Target, a bacterial acylphosphatase: MVMALRTVYLLVTGKVQGVFFRQSTRRTAQALGLCGYVRNLASGQVEALVQGESSAVQVLITYCSTGPERARVDRLDQEELSSENLHQFLTLMGVDSIGEGFSLLPDR
Starting binder, a nanobody: QVQLQESGGGLVQPGGSLRLSCAASGDVDSIWLMGWYRQSPGKQRELVATIIDGRLKYHVYSVKGRFTISRENAKNAWYLQMNSLKPEDTGVYYCHAATGRGRDSWGQGTQVTVSS

Where does the binder sit? Acylphosphatases are small enzymes that cleave acylphosphates. The modelled site centers on two target helices: one carries Ser24, Arg26, Arg27, Thr28, Gln30, Ala31 and Leu32, the other Ser55, Ala56, Val59, Thr62, Tyr63 and Thr66. Glu53 lies on a strand beside them, and Met3, Ala4, Gly67, Pro68, Glu69 and Ala71 are in loops. Everything here about structure and binding is calculated, not observed in an experiment, and whether any of these designs really binds is unknown.

What holds the starting design there? Binder residues are numbered straight along the chain. In the first binding loop, CDR1, Trp32 lies against Ser24, Arg27 and Thr28, and Leu33 against Ala31. In CDR2, Ile52, Leu56 and Tyr58 cover Leu32, Val59 and Tyr63, among others, and Tyr58 hydrogen-bonds to Glu53. In CDR3, Asp104 forms a salt bridge with Arg27, and the backbone of Thr99 hydrogen-bonds to it. Leu47, from the framework, touches Leu32.

## Mutant 1

What happens with isoleucine 52 to tryptophan in CDR2 and glycine 102 to glutamine in CDR3?

Prediction: the pair is predicted to be very harmful, so the parent sequence stays. Ile52 nestles among Thr28, Leu32 and Tyr63, while Gly102 only grazes Arg27. The mutant has no reliable modelled pose to compare. Tryptophan is much larger than isoleucine and may not fit, but the edits are not separated.

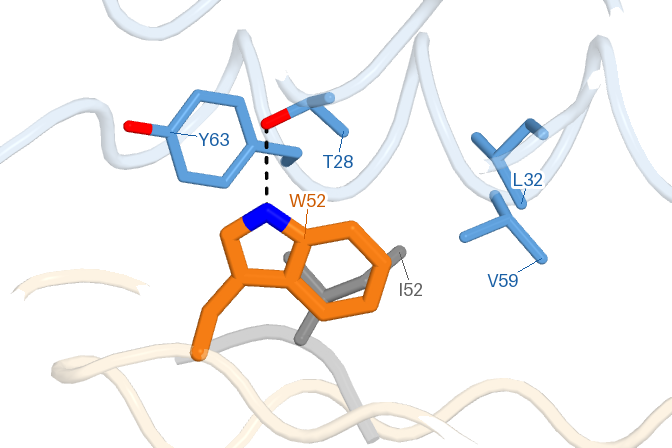
Close-up of isoleucine 52 to tryptophan, with the old side chain gray, the new one orange and the target's Thr28, Leu32, Val59 and Tyr63 blue. The close-ups each come from a single predicted structure, whose polar contacts are dashed; the text counts only contacts that most of the models share.

## Mutant 2

What do tryptophan 32 to tyrosine in CDR1, aspartate 53 to asparagine and lysine 57 to threonine, both in CDR2, do together?

Prediction: this mutant is predicted to diminish binding, and the parent sequence is kept. Trp32 covers Ser24, Arg27 and Thr28; Asp53 brushes Tyr63 and Gly67, and Lys57 brushes Val59. Two charged side chains become neutral, which may matter, but without a dependable pose the blame cannot be assigned.

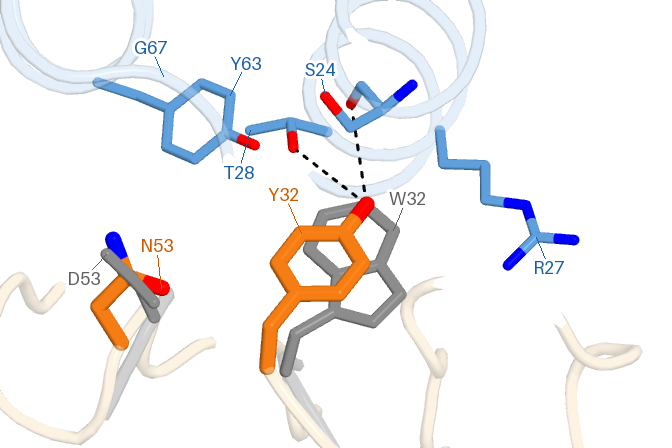
Close-up of tryptophan 32 to tyrosine and aspartate 53 to asparagine, with the target's Ser24, Arg27, Thr28, Tyr63 and Gly67.

## Mutant 3

What if tryptophan 32 to tyrosine is paired with methionine 34 to valine, also in CDR1?

Prediction: binding is predicted to get a boost, and this mutant becomes the parent sequence. Tyr32 keeps Arg27 and Thr28, gives up Ser24 and gains a hydrogen bond to Thr28. Residue 34 has no steady target contact before or after. The new hydrogen bond may help, though the valine could contribute indirectly.

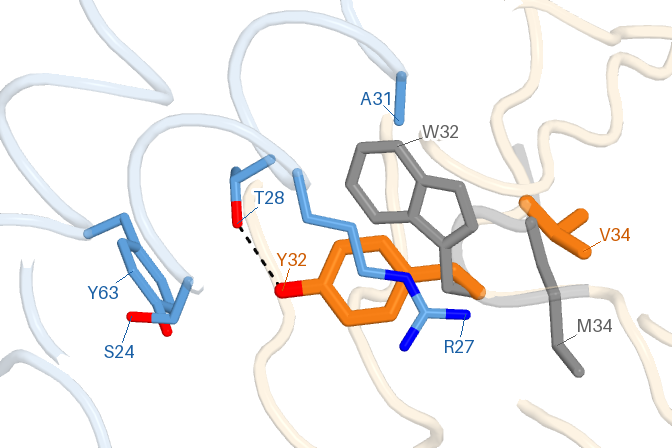
Close-up of tryptophan 32 to tyrosine and methionine 34 to valine, the old binder laid onto the new pose, with the target's Ser24, Arg27, Thr28, Ala31 and Tyr63.

## Mutant 4

How does the design respond to tyrosine 32 to phenylalanine in CDR1 and tyrosine 58 to leucine in CDR2?

Prediction: together these edits are predicted to be harmless, with binding about the same, and they are not carried forward. Phe32 keeps only Arg27. Residue 58 trades target residues Gln58 and Val59 for Val59 and Thr62. The pose shifts: Asp53 gains a salt bridge with Arg27 and a hydrogen bond to Tyr63, and Val60 reaches Ser55, but Thr99 loses its backbone hydrogen bond to Arg27. Gains and losses may simply cancel.

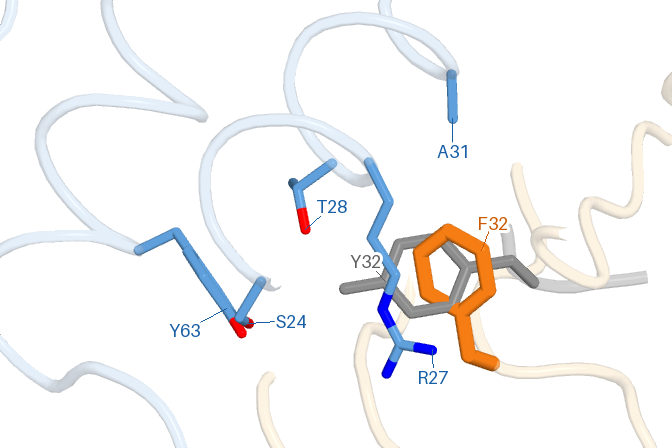
Close-up of tyrosine 32 to phenylalanine, with the target's Ser24, Arg27, Thr28, Ala31 and Tyr63.

## Mutant 5

What follows from tyrosine 32 to leucine in CDR1 and isoleucine 52 to leucine in CDR2?

Prediction: a large loss of binding is predicted, and the parent sequence stands. Tyr32 contacts Arg27 and Thr28 and hydrogen-bonds to the latter; Ile52 rests on Thr28. Leucine has neither tyrosine's ring nor its hydroxyl, a likely cost at 32. The new pose is not trustworthy, and the share due to residue 52 is unknown.

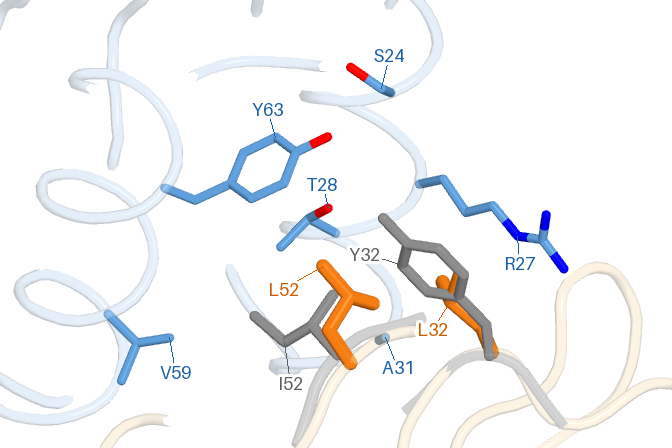
Close-up of tyrosine 32 to leucine and isoleucine 52 to leucine, the variant laid onto the earlier design's pose, with the target's Ser24, Arg27, Thr28, Ala31, Val59 and Tyr63.

## Mutant 6

Can CDR2 take isoleucine 52 to glutamate, arginine 55 to tyrosine and leucine 56 to isoleucine at once?

Prediction: the trio is predicted to be very harmful and is dropped. Ile52 sits on Thr28, Leu56 on Tyr63, and Arg55 skims Gly67, Pro68 and Glu69. Putting a charge where a greasy side chain sat is a plausible problem at 52, but no single edit is isolated and the model settles on no clear pose.

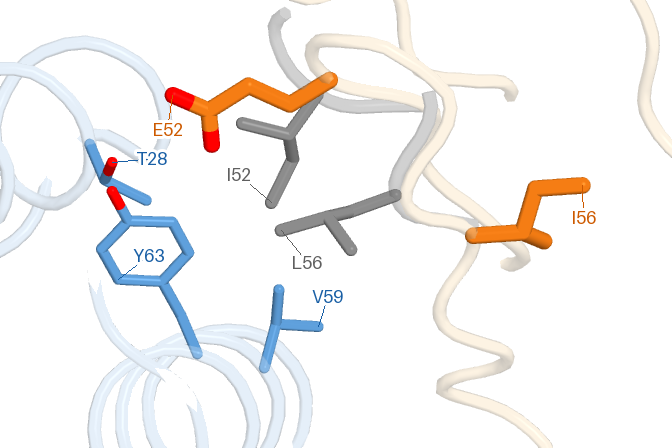
Close-up of isoleucine 52 to glutamate and leucine 56 to isoleucine, the variant laid onto the earlier design's pose, with the target's Thr28, Val59 and Tyr63.

## Mutant 7

What do arginine 55 to glutamine and tyrosine 58 to asparagine in CDR2, with arginine 101 to glutamate in CDR3, do?

Prediction: the three edits are predicted to be helpful together, giving a new parent sequence. Gln55 and Asn58 have no steady contact, and residue 101 moves from the edge of Arg27 to the edge of Gln30. As the pose shifts, Tyr32 gains Ala31, Leu47 gains Ala56 and Tyr61 gains Val59; Ile52 loses Thr28, Leu56 loses Tyr63 and Thr99 loses its backbone bond to Arg27. Removing a positive charge near Arg27 may ease repulsion.

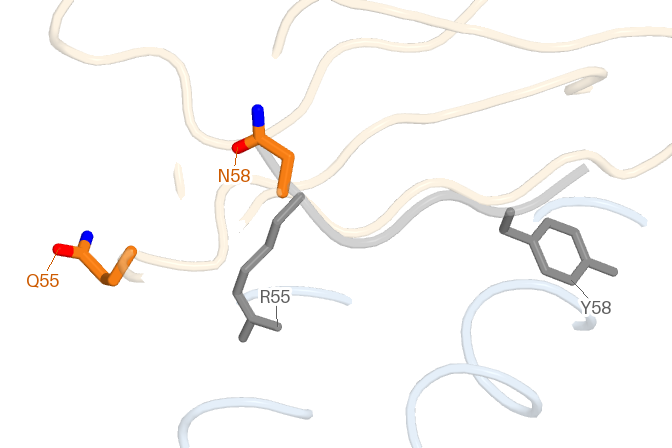
Close-up of tyrosine 58 to asparagine and arginine 55 to glutamine, the old binder laid onto the new pose, with no target residue close enough to be drawn.

## Mutant 8

What if asparagine 58 returns to tyrosine and glutamate 101 to arginine?

Prediction: this mutant is predicted to diminish binding, so the parent sequence is unchanged. Tyr58 now covers Leu32, Ser55 and Ala56, where Asn58 held nothing steadily, yet the added contact does not rescue the design. Arg101 skirts Phe20 and Arg27, and like charges there may count against it. The whole pose also differs.

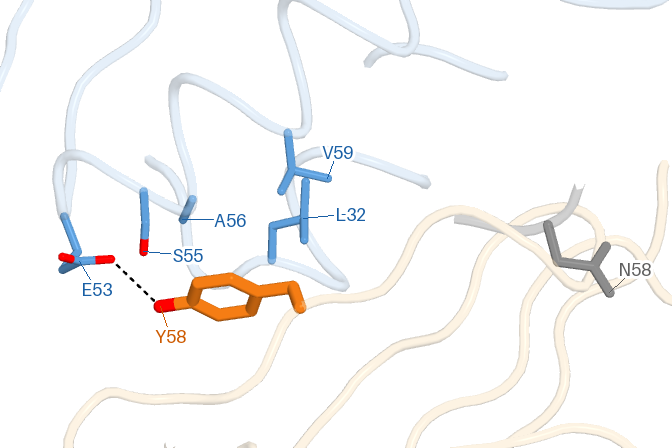
Close-up of asparagine 58 to tyrosine, the old binder laid onto the new pose, with the target's Leu32, Glu53, Ser55, Ala56 and Val59.

## Mutant 9

What does a single edit in CDR3, alanine 98 to aspartate, change?

Prediction: it is predicted to be helpful, and the aspartate joins the parent sequence. Residue 98 rests on Ala31 either way. Elsewhere, Glu101 gains a salt bridge with Arg27 and the backbone of Thr99 regains its hydrogen bond to the same arginine, while Tyr32 loses Ala31. More negative charge near a positive target residue probably suits this corner.

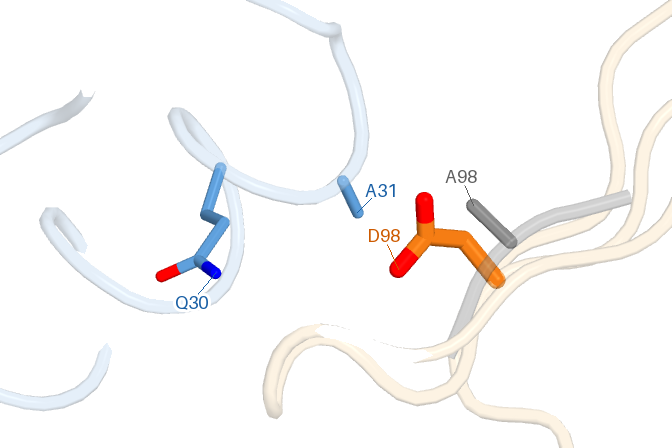
Close-up of alanine 98 to aspartate, with the target's Gln30 and Ala31.

## Mutant 10

How does CDR3 cope with glycine 100 to serine and glutamate 101 to arginine?

Prediction: these edits are predicted to be very harmful, and neither is kept. Gly100 passes close to Arg26, Arg27, Gln30 and Ala31, and Glu101 holds the salt bridge with Arg27. Arginine cannot make that bridge and would bring like charge instead, a probable part of the loss. No convincing pose emerges, and the serine may share the blame.

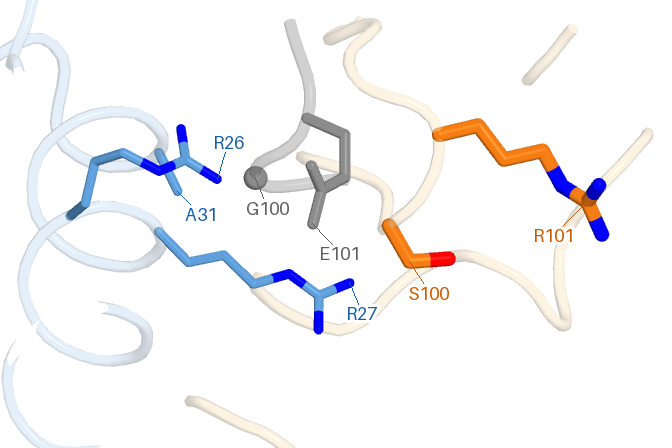
Close-up of glycine 100 to serine and glutamate 101 to arginine, the variant laid onto the earlier design's pose, with the target's Arg26, Arg27 and Ala31.

## Mutant 11

What does tyrosine 32 to phenylalanine do by itself in CDR1?

Prediction: alone, it is predicted to diminish binding greatly, and Tyr32 remains in the parent sequence. Phe32 still touches Arg27 and Thr28 and adds Ala31, but without a hydroxyl it loses the hydrogen bond to Thr28. That loss may hurt, though the contacts hardly account for so large a drop.

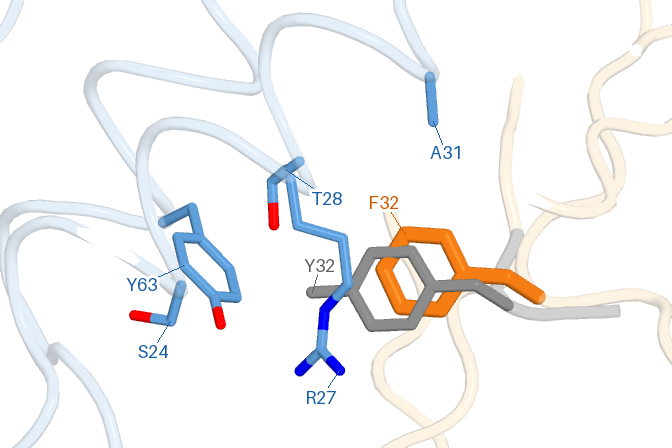
Close-up of tyrosine 32 to phenylalanine, with the target's Ser24, Arg27, Thr28, Ala31 and Tyr63.

## Mutant 12

Is leucine 33 to methionine, next door in CDR1, a fair exchange?

Prediction: the edit is predicted to be harmful, and the leucine stays. Leu33 lies on Ala31 and Leu32; Met33 keeps both and adds Thr28. The contacts therefore do not explain the loss.

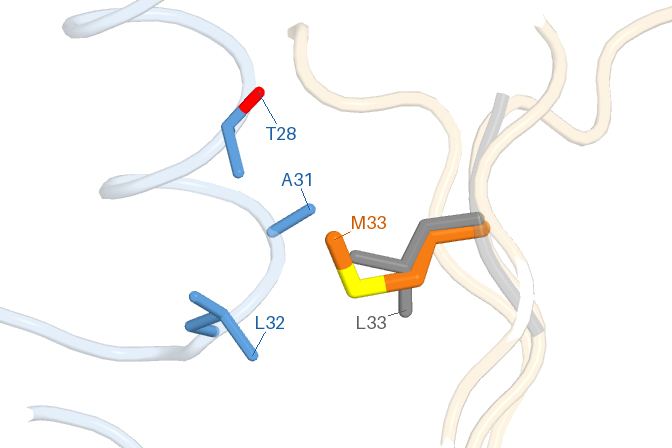
Close-up of leucine 33 to methionine, with the target's Thr28, Ala31 and Leu32.

## Mutant 13

What happens with isoleucine 52 to phenylalanine in CDR2 and histidine 96 to tyrosine in CDR3?

Prediction: binding is predicted to fall sharply, and the parent sequence holds. Ile52 lightly touches Thr28 and Tyr63, and His96 lightly touches Ala31. Phenylalanine is bulkier than isoleucine and may crowd the spot, but the mutant's pose is unclear and the histidine edit confuses the reading.

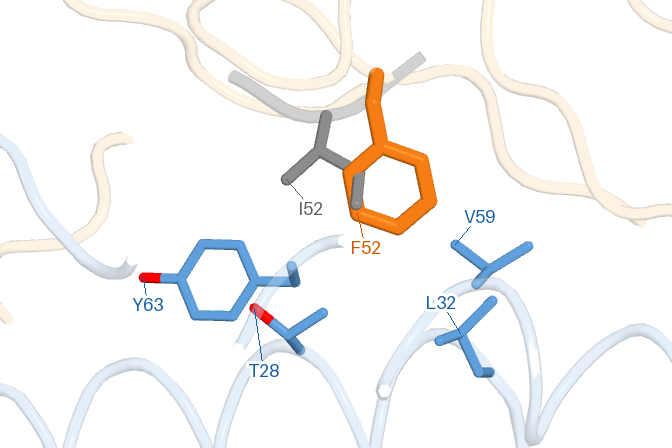
Close-up of isoleucine 52 to phenylalanine, with the target's Thr28, Leu32, Val59 and Tyr63.

## Mutant 14

What do tyrosine 32 to phenylalanine in CDR1 and threonine 50 to alanine in CDR2 do as a pair?

Prediction: the pair is predicted to boost binding, and both edits enter the parent sequence. Phe32 loses the hydrogen bond to Thr28 and gains Ala31, Ala50 gives up Val59, and Gln55 gains contact with Glu69. Since phenylalanine 32 alone is predicted to be very harmful, alanine 50 makes the difference in its company. The contacts do not show why.

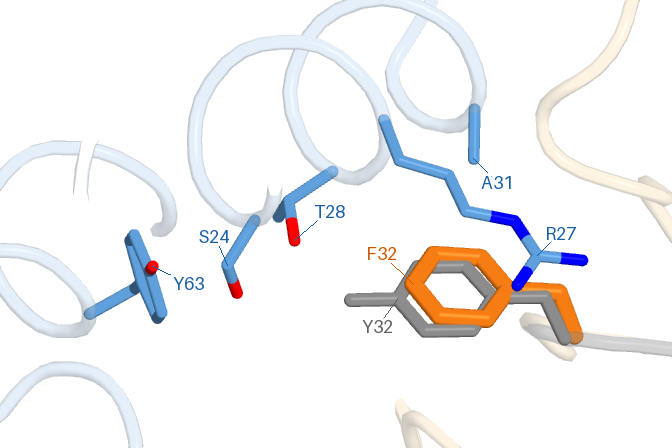
Close-up of tyrosine 32 to phenylalanine, with the target's Ser24, Arg27, Thr28, Ala31 and Tyr63.

## Mutant 15

What if phenylalanine 32 goes back to tyrosine, with glutamine 55 to tyrosine and glycine 100 to arginine?

Prediction: this combination is predicted to be very harmful and goes no further. Phe32 contacts Arg27, Thr28 and Ala31; Gln55 contacts Glu69 and shares a backbone-to-backbone hydrogen bond with it. Gly100 runs close to Arg26, Arg27, Gln30 and Ala31, where a large side chain may not fit. The pose is unresolved and the three effects are tangled.

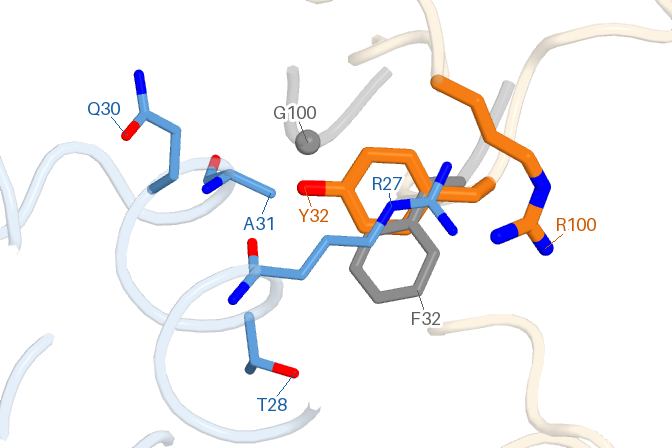
Close-up of phenylalanine 32 to tyrosine and glycine 100 to arginine, the variant laid onto the earlier design's pose, with the target's Arg27, Thr28, Gln30 and Ala31.

## Mutant 16

What does glycine 102 to isoleucine do on its own in CDR3?

Prediction: it is predicted to be very harmful, so the glycine remains. Gly102 only skims Gln30, and Ile102 has no steady contact. Asp98 gains a salt bridge with Arg27, but CDR2 loses the backbone pairings of Gln55 with Glu69 and Lys57 with Gly67, plus Lys57's contact with Thr66. The bulkier side chain may disturb the fit.

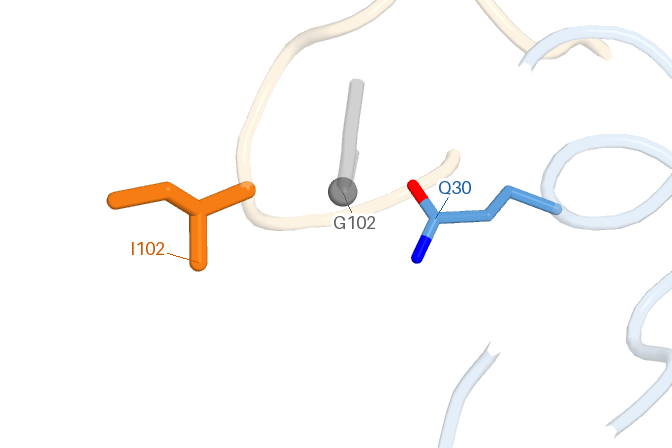
Close-up of glycine 102 to isoleucine, with the target's Gln30.

## Mutant 17

What do asparagine 58 to phenylalanine in CDR2 and glycine 100 to alanine in CDR3 bring?

Prediction: a steep drop in binding is predicted, and the parent sequence stays. Asn58 merely grazes Thr66, whereas Phe58 covers Leu32, Ala56 and Val59, and Ala100 reaches Phe20. The binder takes a different pose, so the extra greasy contact may come at the expense of the earlier fit.

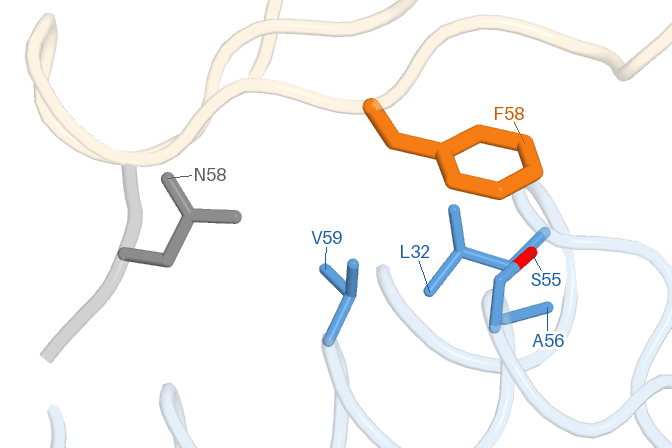
Close-up of asparagine 58 to phenylalanine, the old binder laid onto the new pose, with the target's Leu32, Ser55, Ala56 and Val59.

## Mutant 18

How do phenylalanine 32 to serine in CDR1 and glycine 100 to aspartate in CDR3 fare?

Prediction: they are predicted to be very harmful together, and the parent sequence is unchanged. Phe32 covers Arg27, Thr28 and Ala31, and small, polar serine cannot replace that surface. Gly100 again lies near Arg26, Arg27, Gln30 and Ala31; an acid there does not save the mutant. No firm pose is available to divide the blame.

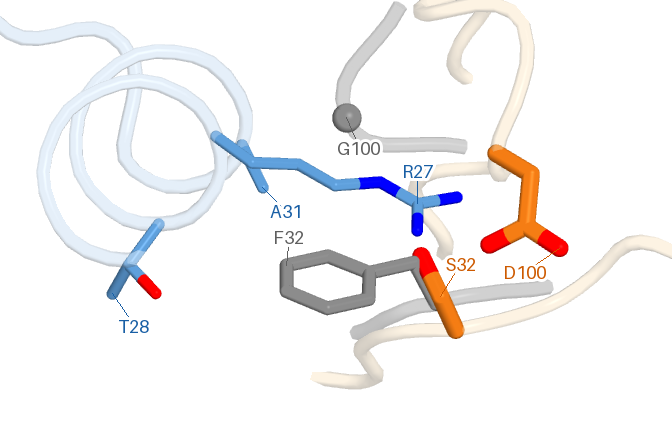
Close-up of phenylalanine 32 to serine and glycine 100 to aspartate, the variant laid onto the earlier design's pose, with the target's Arg27, Thr28 and Ala31.

## The final design

Which sequence is the best overall? It is the parent sequence left by mutant 14, predicted to bind far better than the start: QVQLQESGGGLVQPGGSLRLSCAASGDVDSIFLVGWYRQSPGKQRELVAAIIDGQLKNHVYSVKGRFTISRENAKNAWYLQMNSLKPEDTGVYYCHADTGEGRDSWGQGTQVTVSS

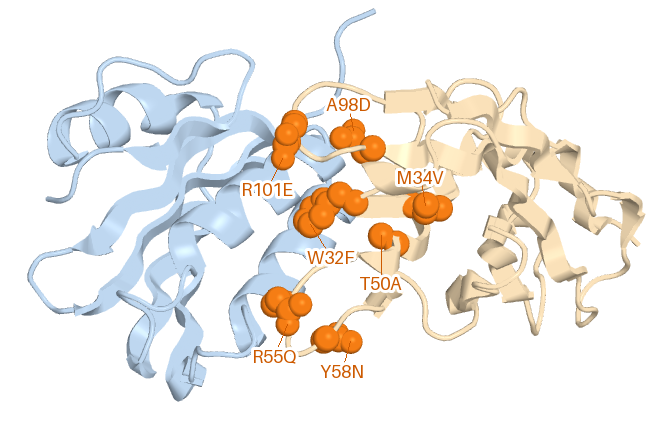
The whole final complex, target pale blue and binder pale orange, with the side chains that differ from the start as orange spheres.

## What this target wants

Which positions carry the interface? In the final model, Phe32 and Leu33 cover the helix around Arg27 to Leu32. Leu47, Leu56 and Tyr61 cover the second helix and its neighbors, and Lys57 and Gln55 hold the loop from Gly67 to Ala71. Glu101 forms a salt bridge with Arg27, and the backbone of Thr99 hydrogen-bonds to it.

What side chains do the predictions favor? An aromatic at 32, with the choice depending on its surroundings: phenylalanine does well beside alanine 50 but poorly without it. Leucine at 33 is favored over methionine. Near Arg27, acids look best: aspartate 98 helps on its own, and both mutants that return arginine to 101 lose, though each carries a second edit.

What is best avoided? Changes to isoleucine 52 fail in all four mutants that try them, always in company. So do the four replacements of glycine 100, while glycine 102 fails both alone and in a pair. At 58, larger greasy or aromatic side chains gain contact without a predicted benefit, again only in combinations. More contact is not automatically better here. One loose end is Glu46, which sits near the target's Glu53, like charge facing like, and is untested.